# Shaping a minibinder for a Glomeromycetes P-loop hydrolase

Target sequence: MPFQLIVSGSSDSGKTTMIMNLLMGDKNAKDGGERYVLCNDIVLFDRYLDKPKWGIIKDFFDELAQEGKDISFKVYSYTEIPNAQDFDPSRATLVVFEDLMNMPKKIQECIADYFSSGRHSNISSIYVSQKYFLIPKTIRENATHTSIHRGAGSLPDLKRIISQYTEDSKYLVPVIDDLIRKREFIVFDHRRSRTDPLSIRVHWDTSLRSIQN

Starting binder: QKPSRYVPPISKEQAKALKKAAKKNNFEIEYTITPDGGVELTFYLKDEDGKVKYPFIVKIPKEDFDPE

Structure prediction before any mutation:
Amino acid sequence: MPFQLIVSGSSDSGKTTMIMNLLMGDKNAKDGGERYVLCNDIVLFDRYLDKPKWGIIKDFFDELAQEGKDISFKVYSYTEIPNAQDFDPSRATLVVFEDLMNMPKKIQECIADYFSSGRHSNISSIYVSQKYFLIPKTIRENATHTSIHRGAGSLPDLKRIISQYTEDSKYLVPVIDDLIRKREFIVFDHRRSRTDPLSIRVHWDTSLRSIQN
Amino acid sequence: QKPSRYVPPISKEQAKALKKAAKKNNFEIEYTITPDGGVELTFYLKDEDGKVKYPFIVKIPKEDFDPE
Repeated sequence: MPFQLIVSGSSDSGKTTMIMNLLMGDKNAKDGGERYVLCNDIVLFDRYLDKPKWGIIKDFFDELAQEGKDISFKVYSYTEIPNAQDFDPSRATLVVFEDLMNMPKKIQECIADYFSSGRHSNISSIYVSQKYFLIPKTIRENATHTSIHRGAGSLPDLKRIISQYTEDSKYLVPVIDDLIRKREFIVFDHRRSRTDPLSIRVHWDTSLRSIQN
Repeated sequence: QKPSRYVPPISKEQAKALKKAAKKNNFEIEYTITPDGGVELTFYLKDEDGKVKYPFIVKIPKEDFDPE
């Protein structure tokens, strides 16, 4: 099922490490494994195409493709973002938008279509930015998941983020603030009931509420 | 109940591909044996001033680890 993920945090927050591991990591490594995100194509849009971190990911997926895996990874300029409807829906595509918050409004509107309508073309999207509230509202409102890392905002911003997703914000703010300062990341799963223990997680699998005991 | 540091697992085959890709891109690789017998691989670059850039960590079970 396609997802629409926001990743928000400062450049030193560990968010890049999390994204690299999400793309290349293996959920069940001990049992022959499958990647966290099952897809055929990974497409990344950035201002800078030659970053070493993209090179290692590209060569990793080239090795897998040479071994027969139906997978590709490509990096393009943000000026080349296609319409979401132009993708082949028979292939599962993961699209990553790296640090494009300051790009023109027309680009942001194109990205917003990925979040609102991309599932119809079998597209999952990741929008990577530093400050959460500088992300366009239309993108924030259509996310299925939000990952909050250190530096995503001030303490008042953190309070505001948490209050949007739970009635327990007064109780959870100091807990979440402490965790992100320690370079953990918190995931809000907007598809789950607000009473679901996994609606707010530390990383991908640990209920935030269970760590209070 | 303290949460674990986020270090995702990687399969033996994916670790081979990642080590090849890292060498091709001049990433350094550091190996750390964990208390459970597994191995953490830390990948990073050094810039011209010796500062570490783009660090990331994956873990493989000990039985899957190939030091080469």

The target is a P-loop containing nucleoside triphosphate hydrolase protein from Glomeromycetes, or possibly one domain of it. The 68-residue binder lays its first helix against target Ile56 and Phe60, a hydrophobic patch bordered by acidic Asp59 and Glu63. Its N-terminal loop runs past target residues 26–29 toward target Phe185, His203 and Trp204.

All structures here come from a model, and each effect on binding is calculated from them, not measured. Every step swaps binder residues in the parent sequence, meaning the best design so far.

## Step 1: Ala22 and Asn25

Aspartate goes in place of Ala22, which grazes target Ile56, and serine in place of Asn25, which touches target Gly55 and Ile56 and hydrogen-bonds to Asp59. Predicted affinity is far lower, and both swaps are dropped. The variant cannot be placed reliably, so its contacts are unknown. A charge near hydrophobic surface or a lost hydrogen bond could be responsible.

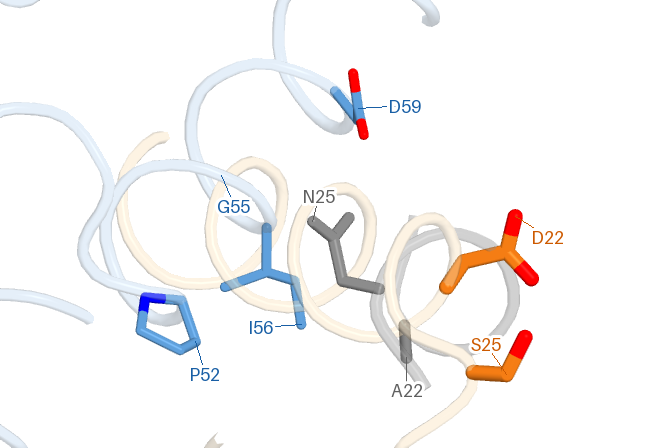
Asp22 and Ser25 overlaid on the parent pose near target Gly55, Ile56 and Asp59, with old side chains gray, new ones orange and target residues blue. Throughout, dashed lines are the polar contacts of just the one model drawn; the text goes by what most predictions agree on, which may be fewer bonds.

## Step 2: Glu63

Lysine goes in place of the binder's Glu63, a loop residue with no lasting target contact. Predicted binding is essentially unchanged, and glutamate stays. Lysine finds no steady partner either, which probably explains why reversing the charge matters little.

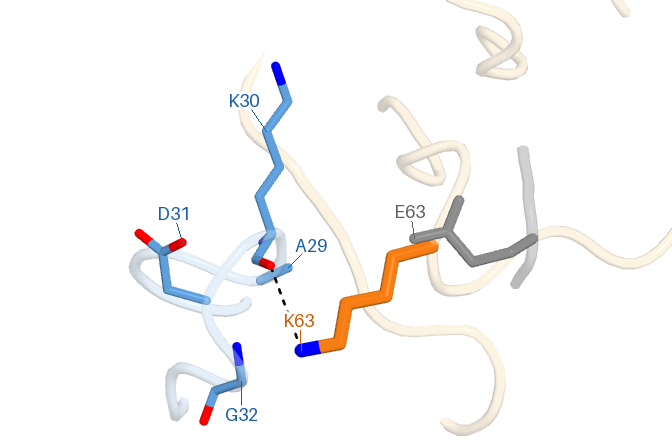
Lysine in place of binder Glu63, overlaid near target Ala29 and Lys30.

## Step 3: Phe27 and Asp64

Two loop positions change: leucine in place of Phe27, which rests on target Pro52 and Ile56, and tyrosine in place of Asp64, which brushes target Ala29. The calculation disfavors the pair, so neither is kept. Tyrosine hydrogen-bonds to the backbone of target Ala29 and Lys30, but leucine loses target Pro52, perhaps outweighing that gain.

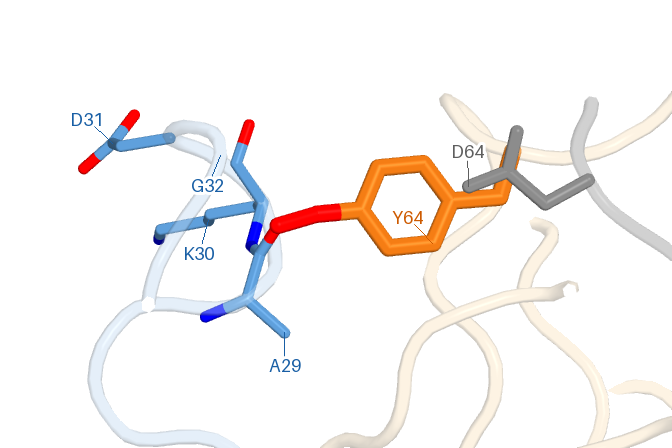
Tyrosine in place of Asp64, beside target Ala29 and Lys30.

## Step 4: Phe27

Leucine in place of Phe27 now comes alone, removing the ring from target Pro52 and Ile56. Predicted binding is reduced, so phenylalanine stays. Leucine again reaches only Ile56, suggesting that the larger ring is needed to span both target residues.

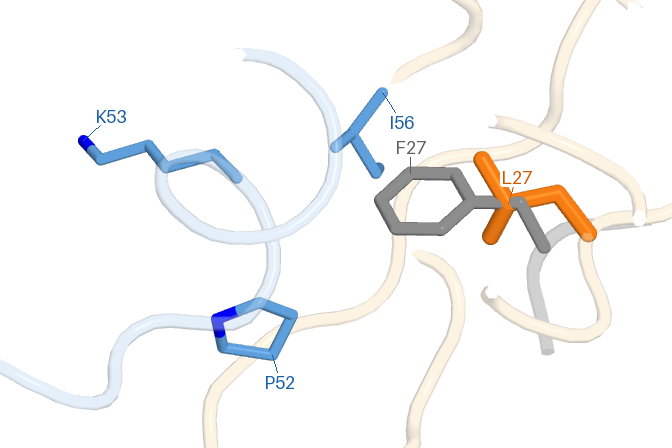
Leucine in place of Phe27, near target Pro52 and Ile56.

## Step 5: Ala17

Serine goes in place of Ala17, on the helix face against target Phe60 and Glu63. The modelled interaction gets much weaker, and alanine is retained. Serine keeps both contacts and even hydrogen-bonds to target Glu67, so the contacts do not explain the drop. Partly burying a hydroxyl may be costly, and serine suits helices less well.

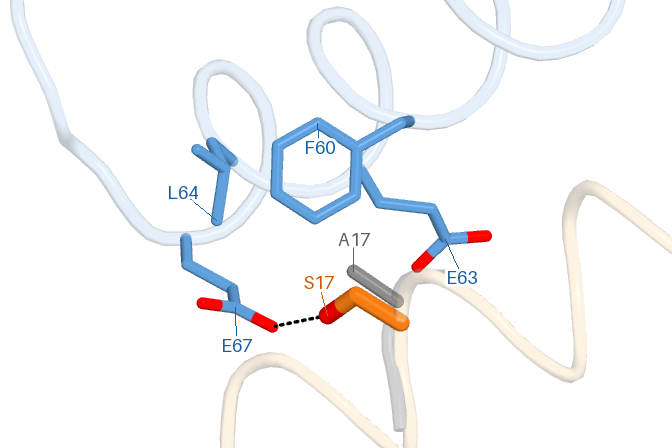
Serine in place of Ala17, with target Phe60, Glu63 and Glu67.

## Step 6: Tyr6

Tryptophan goes in place of Tyr6, a loop residue touching target Met18, Phe185, His203 and Trp204, with a hydrogen bond to the last. Predicted affinity is higher, and Trp6 enters the parent sequence. It gives up that bond but keeps those neighbors and adds target Asn21, Leu22 and Tyr36. The broader ring probably fills this largely hydrophobic pocket better.

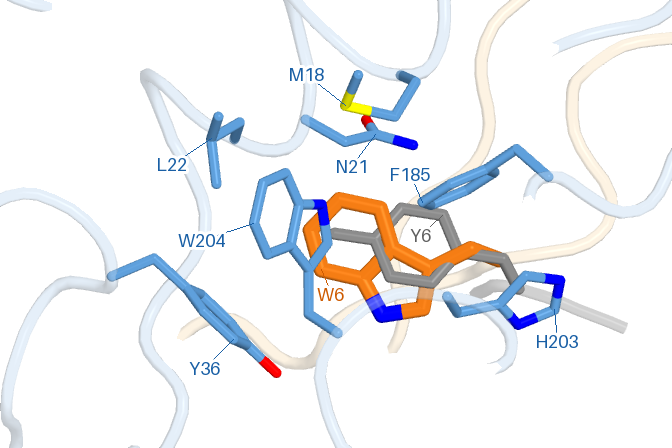
Tryptophan in place of Tyr6, among target Met18, Leu22, Tyr36 and Trp204.

## Step 7: Pro3 and Gly38

This step puts tryptophan in place of Pro3, now only skimming target Thr17, and tyrosine in place of Gly38, a strand residue without a steady partner. Predicted binding is improved, and both carry forward. Tyr38 lies against target Lys30, while Trp3 just grazes target Gly14 and Thr17. Added packing may help, but neither swap can be credited alone.

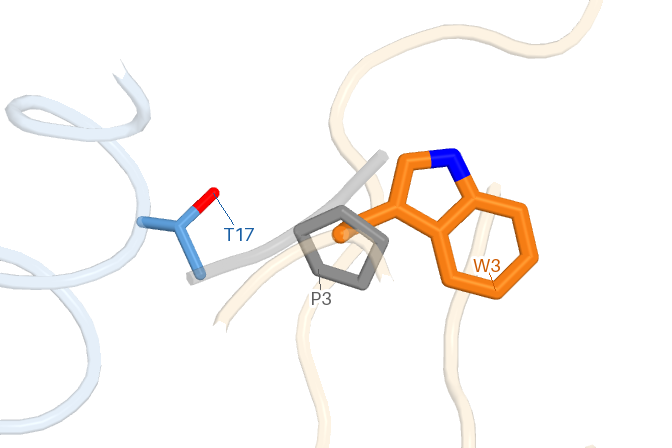
Tryptophan in place of Pro3, near target Thr17.

## Step 8: Lys24

Arginine goes in place of Lys24, a helix residue that leans on target Asp59 and forms a salt bridge with target Glu63. The swap is expected to hurt and is dropped. Arginine preserves the bridge but loses the Asp59 contact, a possible cost of its bulkier tip.

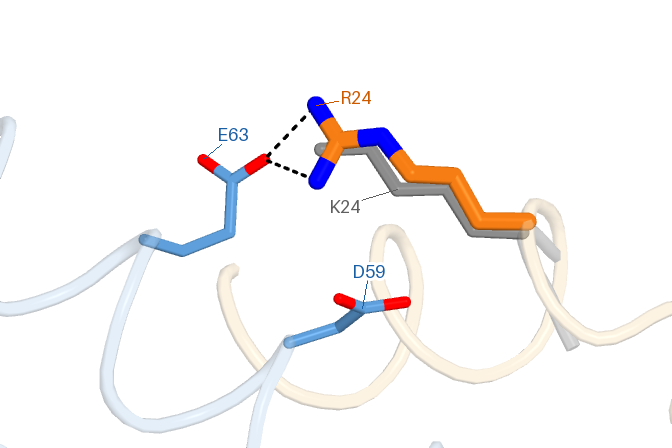
Arginine in place of Lys24, beside target Asp59 and Glu63.

## Step 9: Ala21 and Pro61

Aspartate goes in place of Ala21, nestled against target Ile56, Asp59 and Phe60, and valine in place of Pro61, which touches target Lys30. The calculation strongly disfavors this variant, and the parent sequence stands. The binder docks differently, with Asp21 hydrogen-bonding to target Thr17 and Val61 making no steady contact. A carboxylate probably fits poorly in the original hydrophobic, acid-edged site.

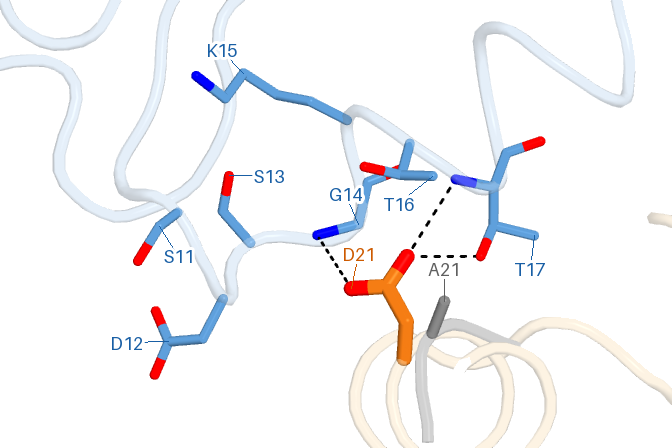
Aspartate in place of Ala21, overlaid in the new pose near target Gly14 and Thr17.

## Step 10: Trp6 and Pro9

Phenylalanine goes in place of the pocket residue Trp6, and glutamate in place of Pro9, which touches target Lys27 and Ala29. Predicted affinity is about the same, and neither is adopted. Phenylalanine reaches the same pocket residues as tryptophan, suggesting it can substitute. Glu9 loses target Lys27 but retains the backbone hydrogen bond to target Asp26.

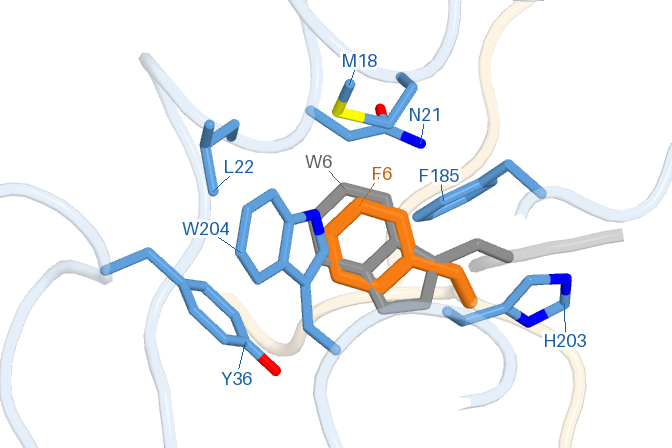
Phenylalanine in place of Trp6, among target Met18, Tyr36, Phe185 and Trp204.

## Step 11: Leu18 and Tyr38

Phenylalanine goes in place of both Leu18, which sits on target Ile56 and Phe60, and Tyr38, which meets target Lys30. Predicted binding is sharply reduced, and the pair is discarded. Those contacts persist, and Phe18 adds target Met24, but binder Pro55 loses its backbone hydrogen bond to target Thr17. Extra bulk beneath the helix may shift the binder.

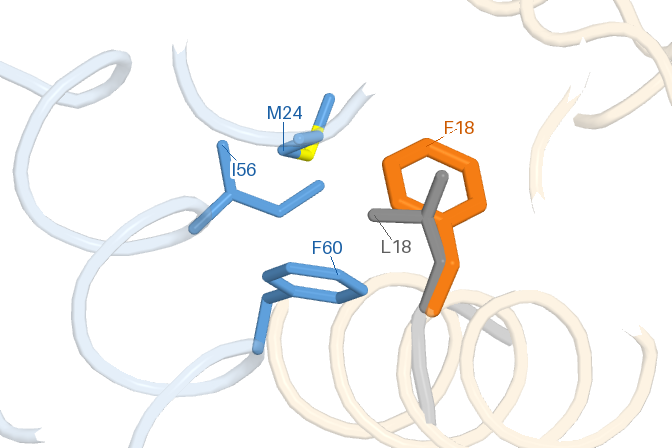
Phenylalanine in place of Leu18, with target Met24, Ile56 and Phe60.

## Step 12: Ala21

Glycine in place of Ala21 removes the methyl group facing target Ile56, Asp59 and Phe60. Predicted affinity is much lower, so alanine stays. Glycine scarcely reaches the first two and loses the third. It probably leaves a gap and loosens the helix.

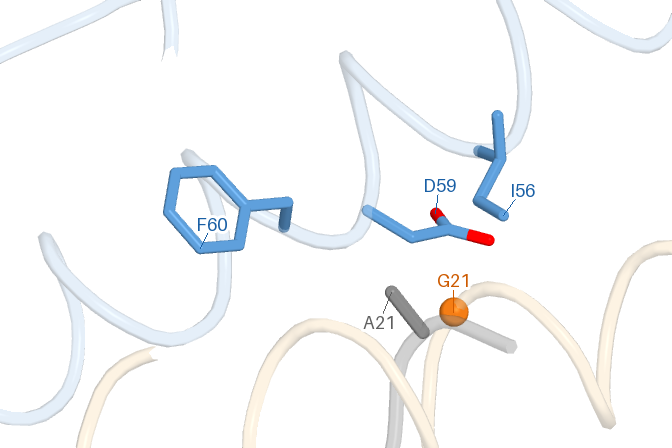
Glycine in place of Ala21, opposite target Ile56, Asp59 and Phe60.

## Step 13: Trp3 and Lys24

Threonine goes in place of Trp3, which brushes target Gly14 and Thr17, and histidine in place of Lys24, the partner of target Asp59 and Glu63. The modelled interaction gets weaker, and both are dropped. Thr3 grazes target Glu184, while His24 hardly reaches either acid. The lost salt bridge is a plausible cause, though it is not isolated.

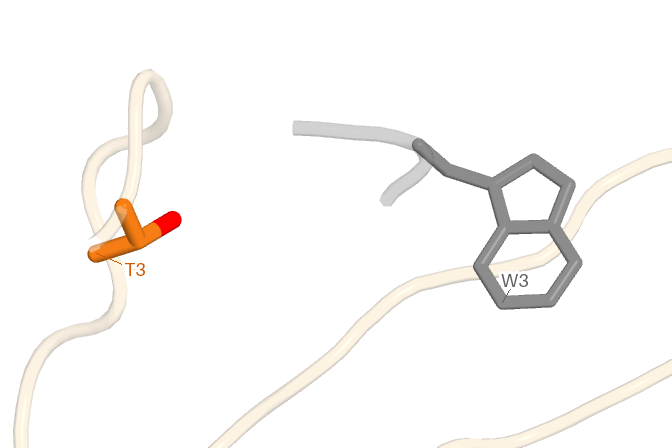
Threonine in place of Trp3, with the old binder overlaid on the new pose.

## Step 14: Arg5

Tyrosine goes in place of Arg5, a loop residue salt-bridged to target Glu184. Predicted binding holds roughly level, and arginine remains. Tyrosine still lies against that glutamate, suggesting that the charge pairing adds little.

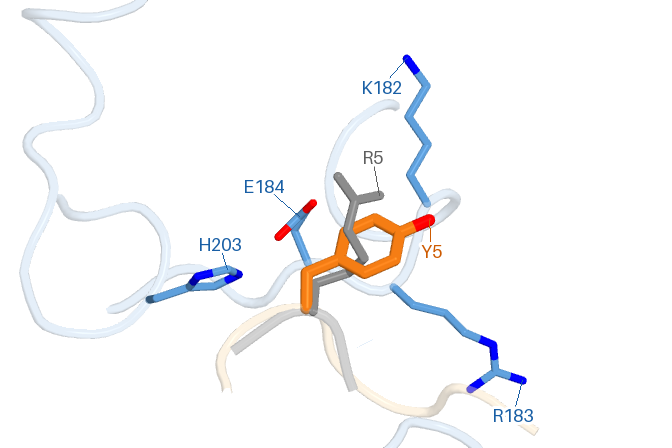
Tyrosine in place of Arg5, beside target Glu184.

## Step 15: Trp6

Tyrosine returns in place of Trp6, whose pocket stretches from target Met18 to Trp204. The calculation disfavors the reversal, so tryptophan stays. Tyrosine hydrogen-bonds to target Tyr36 but loses target Met18, Asn21 and Leu22. Since phenylalanine reaches these in step 10, the hydroxyl may be more of an obstacle than ring size.

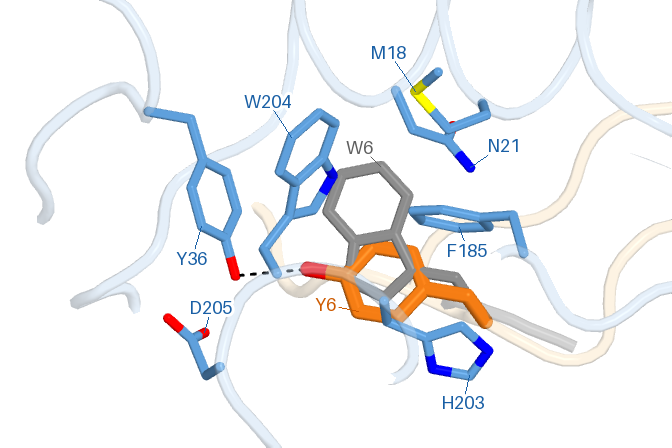
Tyrosine in place of Trp6, near target Tyr36, Phe185 and Trp204.

## Step 16: Pro9

Tyrosine goes in place of Pro9, which touches target Lys27 and Ala29 and shares a backbone hydrogen bond with target Asp26. The modelled interaction gets stronger, and Tyr9 joins the parent sequence. The bond survives, and tyrosine lies along target residues 26–29, probably helping by covering more of that loop. Binder Lys2 and Trp3 also gain contacts, while Tyr38 leaves target Lys30.

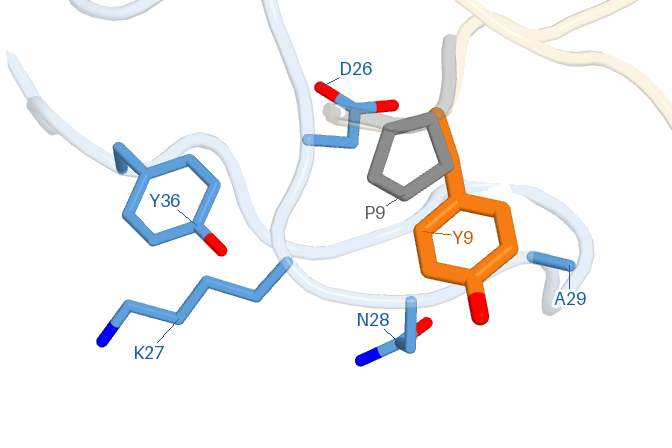
Tyrosine in place of Pro9, along target Asp26 through Ala29.

## Step 17: Pro61

Leucine goes in place of Pro61, a strand residue now touching target Ala29. Predicted binding is about unchanged, and proline is kept. Leucine makes no lasting contact, so this position seems to contribute little.

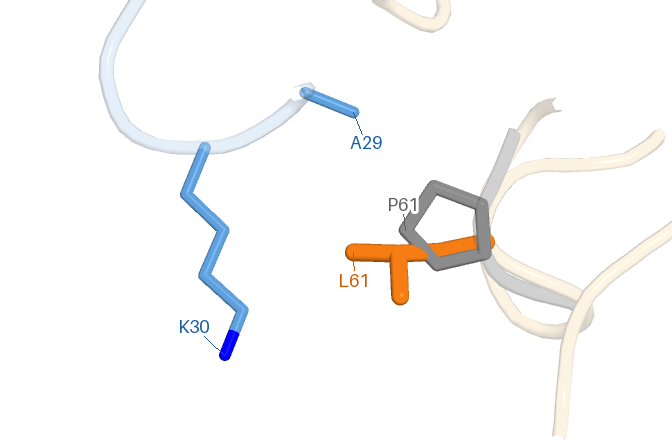
Leucine in place of Pro61, near target Ala29 and Lys30.

## Step 18: Lys24

With Tyr9 present, arginine again goes in place of Lys24, still paired with target Asp59 and Glu63. Predicted affinity barely moves, and lysine stays. Arginine keeps the salt bridge and loses Asp59 as in step 8, so these contacts do not explain the differing outcomes.

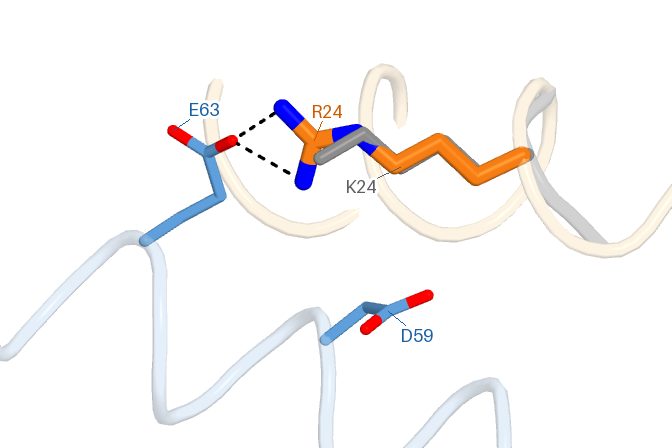
Arginine in place of Lys24, with target Asp59 and Glu63.

## What this target wants from a binder

Best design: QKWSRWVPYISKEQAKALKKAAKKNNFEIEYTITPDGYVELTFYLKDEDGKVKYPFIVKIPKEDFDPE

It carries Trp3, Trp6, Tyr9 and Tyr38, and its predicted binding is greatly improved over the start, with a confidently modelled interface.

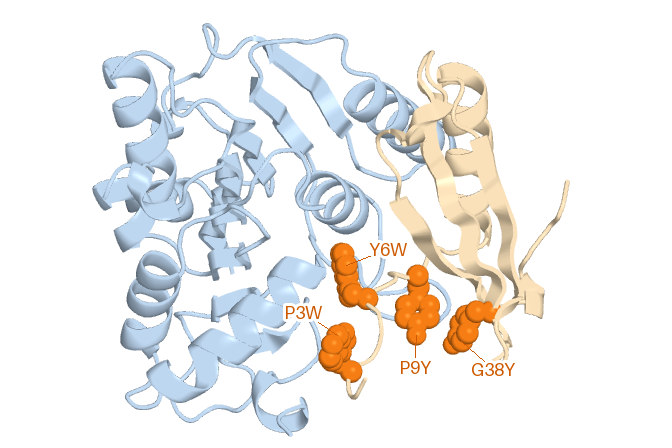
The final complex, with the target pale blue, the binder pale orange and changed side chains as orange spheres.

The predictions favor a helix fitted closely to target Ile56 and Phe60, with alanine at binder positions 17 and 21. Leu18 and Asn25 look worth keeping, though each is changed only alongside another swap. Nearby, they favor Phe27 spanning target Pro52 and Ile56, and Lys24 pairing with target Glu63, where arginine offers no gain.

In the N-terminal loop, the predictions favor aromatic side chains: tryptophan, or perhaps phenylalanine, at position 6, and tyrosine at 9. Trp3 finishes against target Leu179, Val202 and Ile211, but its predicted benefit is not separated from that of Tyr38.

The calculations argue against serine at 17, glycine at 21 and leucine at 27, and more tentatively against acidic or bulkier residues on the helix's contact face. A new hydrogen bond is no assurance of higher predicted affinity.